The surface this binder covered was a mostly helical patch on a death domain-containing protein from the sponge Amphimedon queenslandica. It carried several acidic side chains, including a run of them where a helix gave way to a loop, along with threonines, leucines and a histidine. The binder was a 90-residue minibinder that faced it with helices 1 and 3.

Target sequence: MEKHLETTDLKQVVSSLKSNNYDASTWHRLCLRLGLLEETLNTIKADEDNVNDRLRTCLHTWLQRADKVDDKGGAAWTSLEKALKDIDQKAVAESMRKSRAHSEL

Starting binder: SQEREAEALARLLREAGFSEISDEDARLIIERMDPEAARALRRFLRRIIFDGGLSREAKRRELEALYEEVKSDPELAAIFERMYEILLAQ

Computed backbone of the complex, before any changes:
Amino acid sequence: MEKHLETTDLKQVVSSLKSNNYDASTWHRLCLRLGLLEETLNTIKADEDNVNDRLRTCLHTWLQRADKVDDKGGAAWTSLEKALKDIDQKAVAESMRKSRAHSEL
Amino acid sequence: SQEREAEALARLLREAGFSEISDEDARLIIERMDPEAARALRRFLRRIIFDGGLSREAKRRELEALYEEVKSDPELAAIFERMYEILLAQ
């Protein structure tokens, strides 16, 4: 968390969410909390026809630090975990944090 | 907004390997391309970025399909011809 993530980290971010049982149907609420604007999410919804592709595209846009992502702490694991807690997916956030605790030491 | 969309497209173009396409050309695409065709372009670029196993032949077919959407606009057609040349050079 000491460093922001980059677009090349997308597969790791998606994989981490999936392996920690993230509910992809909540992609819209998650990405609003990450700092993406409604206009951006509307375009993504129109561009992609399923929730998993919408989630992936949103996370990619988040990693590009679009819209107000920097105002929400930037493209970082801690920002993602906070957003997950804010949308009532605390168990996912805690599981992801535990998975990374080793790398923060 | 068109400015935000153009900036987003420019980033997709660069990440997909079309960095020689200018920010001005990205603005022209957003300004003139039919919205449905622009969606197809964004999906094409994302497939290149996300699905590293996309064959050169598959990329070529998709780009040719997009060219058909824009060939009646000489300025857009020129942009897509350059994208085709970039793809062949890879």

All structures and outcomes here were computed rather than measured, with each mutation's effect inferred from the predicted interface. Every mutant was made from the best design so far and compared with it.

The first mutant combined R11->Y in helix 1 with R42->L in helix 3. The binder's R11 had rested against target Q64, and its R42 had formed a salt bridge with target D47. Introduced together, they were a large setback for predicted binding. The binder could no longer be placed reliably, so there were no new contacts to read. Leucine cannot replace an arginine's charge pairing, but the bulky tyrosine could also have been responsible.

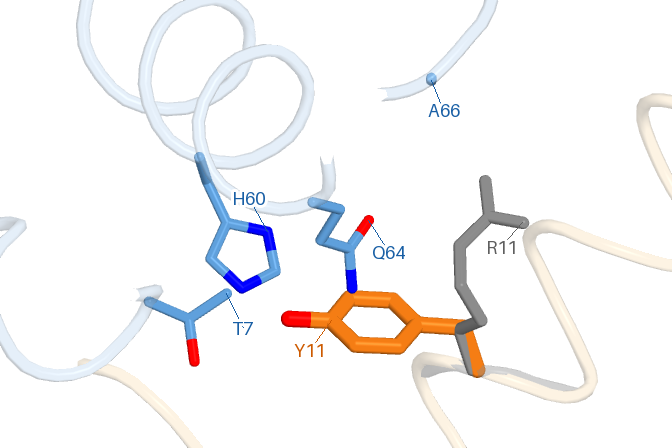
R11->Y laid onto the earlier design's pose near target T7, H60, Q64 and A66, with the old side chain gray, the new one orange and target residues blue. Dashes in these pictures mark polar contacts in a single prediction; the text follows the consensus of the predictions, so the two can differ.

S1->Y changed the binder's first residue, whose backbone had hydrogen-bonded to target E39. With it in place, the modelled complex was weaker. The tyrosine only grazed E39 and the hydrogen bond was gone, perhaps because a large ring kept the chain end from settling there. The binder's E5 also lost its close approach to the like-charged E39, but any relief was evidently too little.

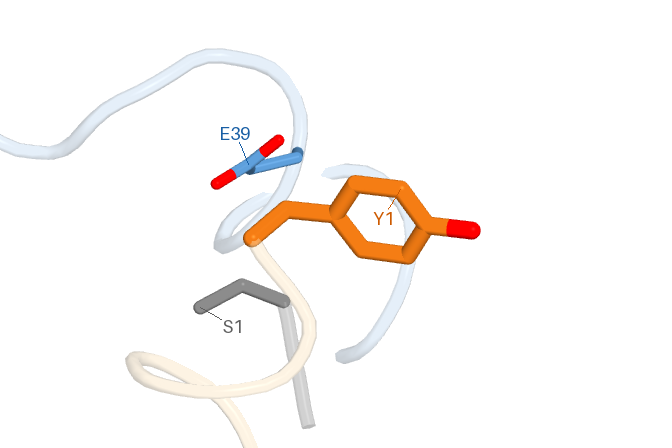
S1->Y beside target E39.

Q2->L altered a helix 1 residue that had no consistent contact with the target. Against the best design so far, the computed outcome was about flat, and the mutation was not kept. Leucine made no lasting contact either, so the added hydrophobic surface probably had nothing to bury itself against.

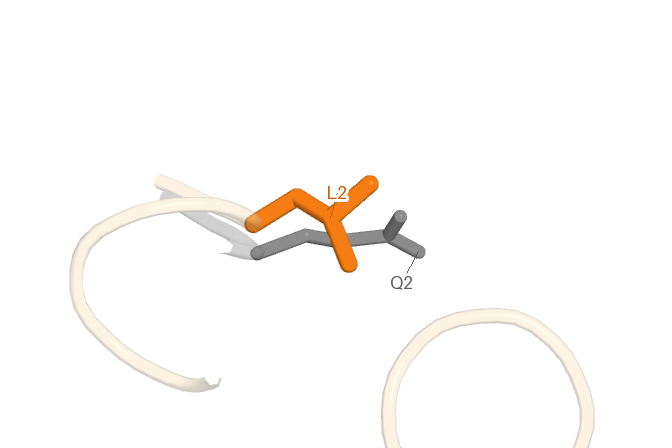
Q2->L, with no target residue close enough to draw.

R4->G removed a helix 1 side chain that had lain against target L37 and formed salt bridges with target E39 and D67. In this binder, it set predicted binding back. Glycine kept only a faint touch on E39. Losing the charge pairs was the likely cause, though glycine also tends to loosen helices.

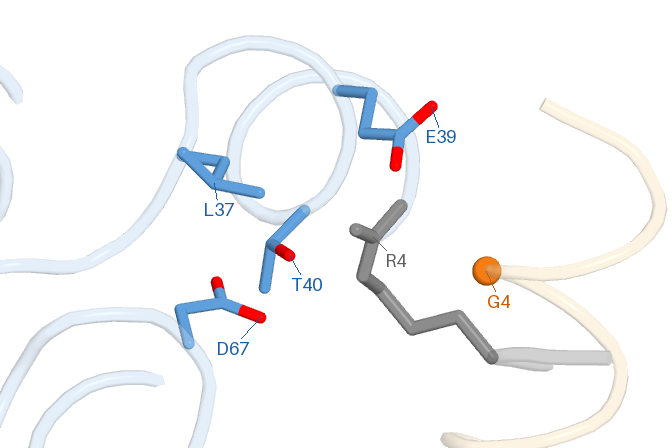
R4->G among target L37, E39, T40 and D67.

R39->Y replaced a helix 3 arginine that had leaned on target A46 and D47. When it went in, the predicted complex was far weaker, with no dependable binding position. A flexible, positive side chain presumably suited this acidic stretch much better than a stiff, neutral ring.

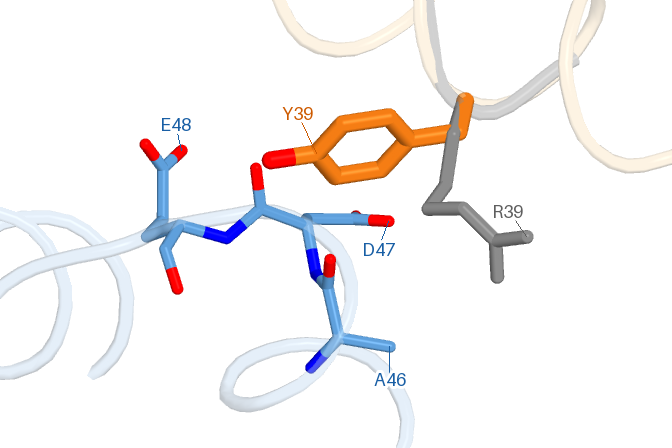
R39->Y laid onto the earlier design's pose near target A46, D47 and E48.

The next mutant paired E15->W with F50->H. In helix 1, E15 had hydrogen-bonded to target T7, H60 and Q64, while in helix 3, F50 had nestled against target L10, R56 and H60. The computed outcome was strongly negative, and the binder's placement became uncertain. Tryptophan cannot accept hydrogen bonds as a carboxylate does, and histidine is more polar than phenylalanine, so either could have done the damage.

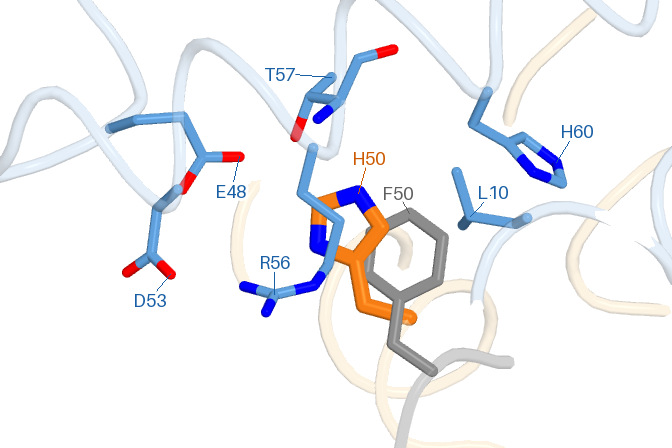
F50->H with nearby target residues including L10, R56, T57 and H60.

R39->K and F50->E came together, changing the arginine beside target A46 and D47 and the ring against target L10, R56 and H60. The pair was a major predicted setback and left no trustworthy pose. Burying a glutamate beside a leucine looked costly, but lysine offers fewer hydrogen-bonding options than arginine and could not be assumed harmless.

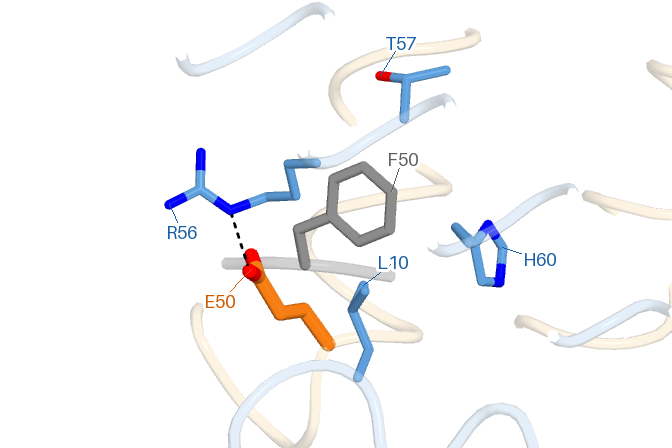
F50->E near target L10, R56, T57 and H60.

R11->Y with E15->F put aromatic rings on neighbouring turns of helix 1, where R11 had met target Q64 and E15 had bonded to target T7, H60 and Q64. With both introduced, the modelled complex was much weaker and had no well-defined arrangement. This polar patch probably needed hydrogen-bond partners more than bulk, although neither mutation was tested alone.

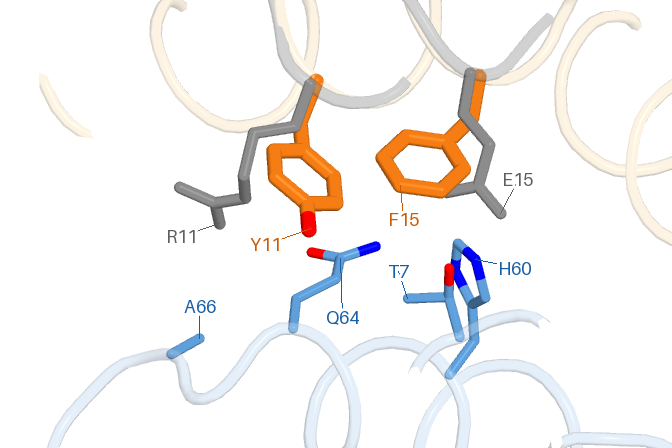
E15->F and R11->Y near target T7, H60, Q64 and A66.

F50->L swapped the ring that had sat against target L10, R56 and H60 for a smaller hydrophobic side chain. Compared with the best design so far, still the starting sequence, it was computed to be negative for binding. Leucine held on to R56 and H60 but lost L10. Hydrophobicity alone was apparently not enough without phenylalanine's reach or flat face.

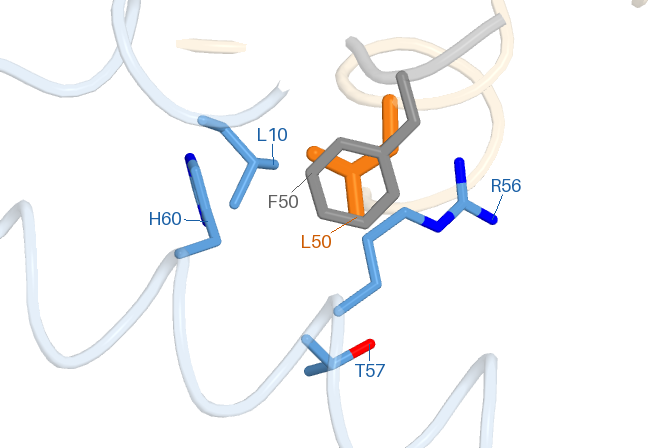
F50->L beside target L10, R56, T57 and H60.

E5->Q was introduced alongside G52->S. The binder's E5, in helix 1, had been close to the like-charged target E39, while its loop residue G52 had no regular target contact. Together they improved predicted binding, and both were carried forward. Q5 only brushed E39, and S52 made no stable contact. Elsewhere, the binder's R39 gave up resting on target A46 and gained a hydrogen bond to the backbone of target D47 and a salt bridge with target D49. Relief of charge repulsion was a plausible explanation, but its share could not be separated from that of the loop change.

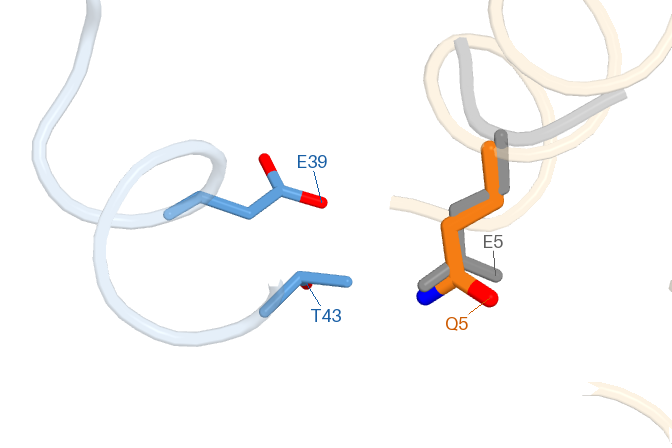
E5->Q near target E39 and T43.

E15->D shortened the acidic side chain that had hydrogen-bonded to target T7, H60 and Q64. With this mutation, the predicted complex was essentially no different, and E15 stayed. Aspartate lost T7 but kept the bonds to H60 and Q64, while the binder's R46 picked up packing against target D47. This suggested that the T7 contact was dispensable as long as a carboxylate still reached H60 and Q64.

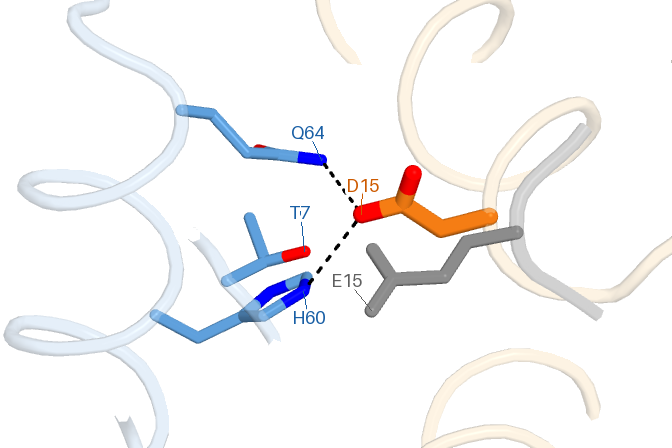
E15->D beside target T7, H60 and Q64.

D34->S changed a binder loop residue with no persistent target contact. The computed outcome was positive for binding, and this mutant became the best design so far. Serine did not engage the target either, so the contacts did not explain the gain. Less negative charge on a binder facing an acidic surface might have helped, as might a change in the loop's preferred shape.

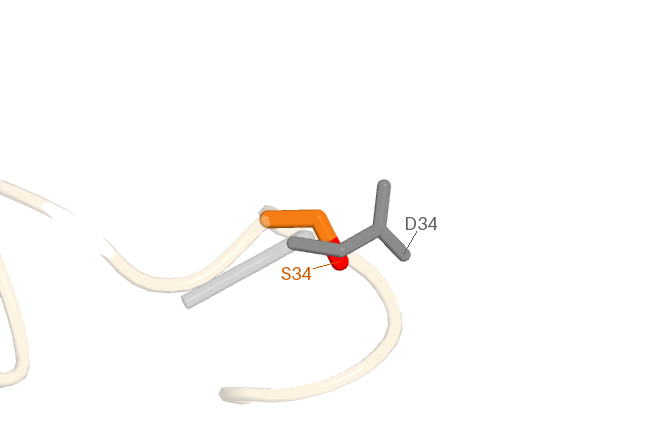
D34->S, with no target residue near enough to show.

S1->L returned to the chain end, where serine's backbone had bonded to target E39. Introduced into this binder, it was a setback for predicted binding. Leucine lost the hydrogen bond and hardly reached E39. Tyrosine had done the same, which suggested that a small polar residue helped position this backbone.

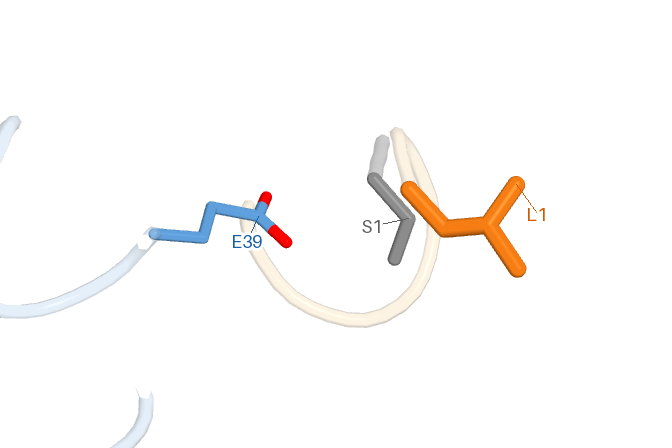
S1->L beside target E39.

Q5->D and R42->V changed the glutamine that had skimmed target E39 and the arginine paired with target D47. When both went in, the modelled complex was far weaker, and its geometry was too uncertain to interpret. One mutation restored a negative charge near E39, while the other removed a salt bridge and put a beta-branched residue in a helix. Either could have hurt.

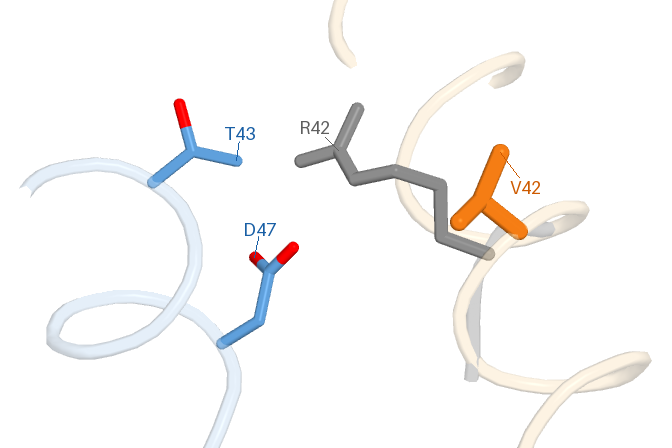
R42->V near target T43 and D47.

L9->I altered the branching of a helix 1 side chain that had no sustained contact with the target. It was an improvement for predicted binding and joined E5->Q, G52->S and D34->S in the best design so far. Isoleucine also stayed out of the interface, leaving no explanation in the contacts. A shift in the binder's own packing was one possibility.

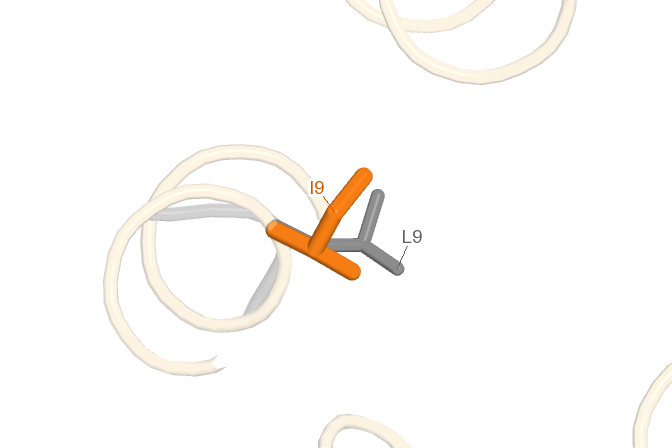
L9->I, with no target residue within drawing range.

F50->L was then tried in this updated binder, where the ring still lay against target L10, R56 and H60. Against the best design so far, the computed result was strongly negative. Leucine now retained only H60. As before, it seemed unable to span the site, and the larger penalty suggested that a mutation's cost depended on the sequence around it.

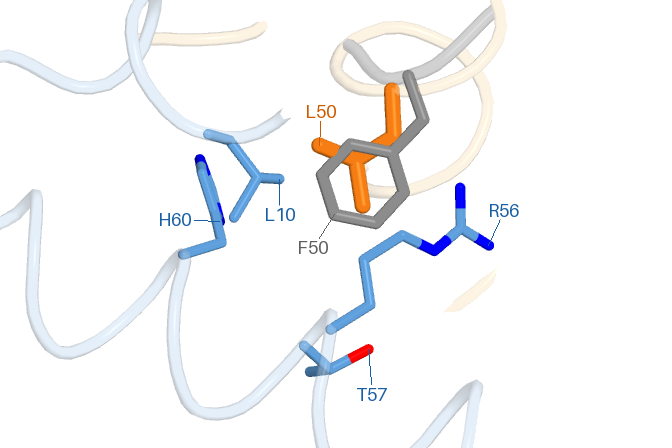
F50->L among target L10, R56, T57 and H60.

R43->H replaced a helix 3 arginine that by then hydrogen-bonded to the backbone of target D47 and formed a salt bridge with target E48. In this binder, the mutation hurt predicted binding. Histidine had no lasting contact with the target. The binder's R39 also rearranged, gaining a salt bridge with D47 but losing its packing there and its bonds to the backbone of target A46 and D47. Being shorter and mostly uncharged, histidine probably could do neither of R43's jobs.

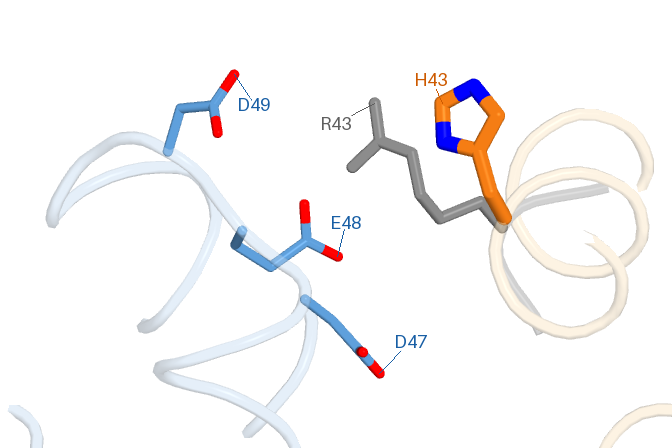
R43->H near target D47, E48 and D49.

R43->Q put a neutral amide in place of the same link to target D47 and E48. With it introduced, the predicted complex was weaker. Glutamine preserved the bond to the D47 backbone but not the salt bridge with E48, and the binder's R39 switched its salt bridge from target D49 to D47. Taken with the histidine result, this pointed to a need for positive charge at position 43.

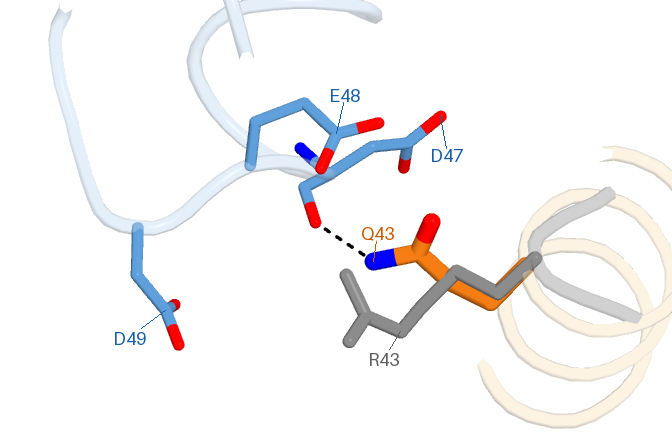
R43->Q near target D47, E48 and D49.

R39->K was combined with F50->Q. The binder's R39 had bonded to the backbone of target A46 and D47 and paired with target D49, while its F50 had covered target L10, R56 and H60. The computed outcome was heavily negative, with no credible placement of the binder. Lysine may have failed to reproduce arginine's hydrogen bonds, and glutamine lacked the hydrophobic ring, but their effects could not be told apart.

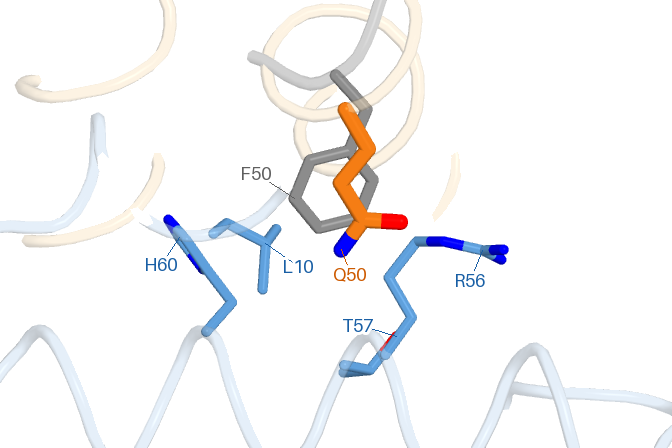
F50->Q beside target L10, R56, T57 and H60.

The best design overall carried E5->Q, L9->I, D34->S and G52->S. Its predicted binding was far better than that of the starting binder, and its interface was modelled with confidence.

Final binder: SQERQAEAIARLLREAGFSEISDEDARLIIERMSPEAARALRRFLRRIIFDSGLSREAKRRELEALYEEVKSDPELAAIFERMYEILLAQ

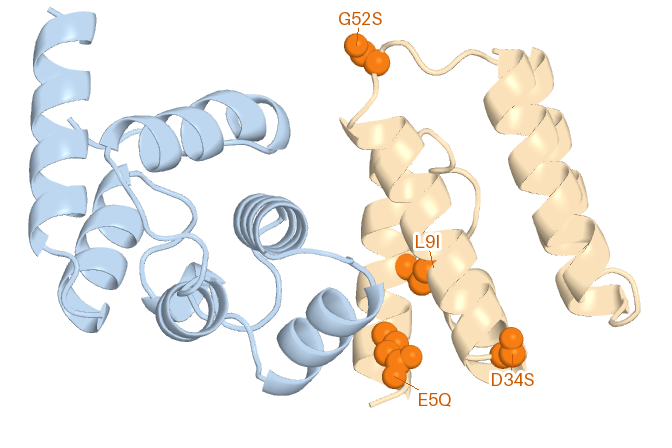
The whole final complex, with the target pale blue, the binder pale orange and the side chains that differ from the start as orange spheres.

For this target, the predictions favored a row of long, positive side chains on binder helix 3, with R39, R42, R43 and R46 meeting the acidic run of target D47, E48 and D49. Single mutations supported R39 and R43, whereas R42 was only changed in pairs and R46 was never changed. On the same helix, they favored phenylalanine at position 50, spanning target L10, R56 and H60, with the binder's I49 also against H60.

Along the binder's first helix and chain end, the predictions favored a small serine at position 1 by target E39, arginine at 4 for target E39 and D67, and either acidic residue at 15 for target H60 and Q64. The binder's R11, never changed alone, lay against target Q64 and A66. The things to avoid were bulk at position 1, a smaller or more polar residue at 50, loss of the interface arginines and, more tentatively, negative charge facing target E39. The predicted gains all came from the edge of the interface or outside it, with the main contact residues left in place.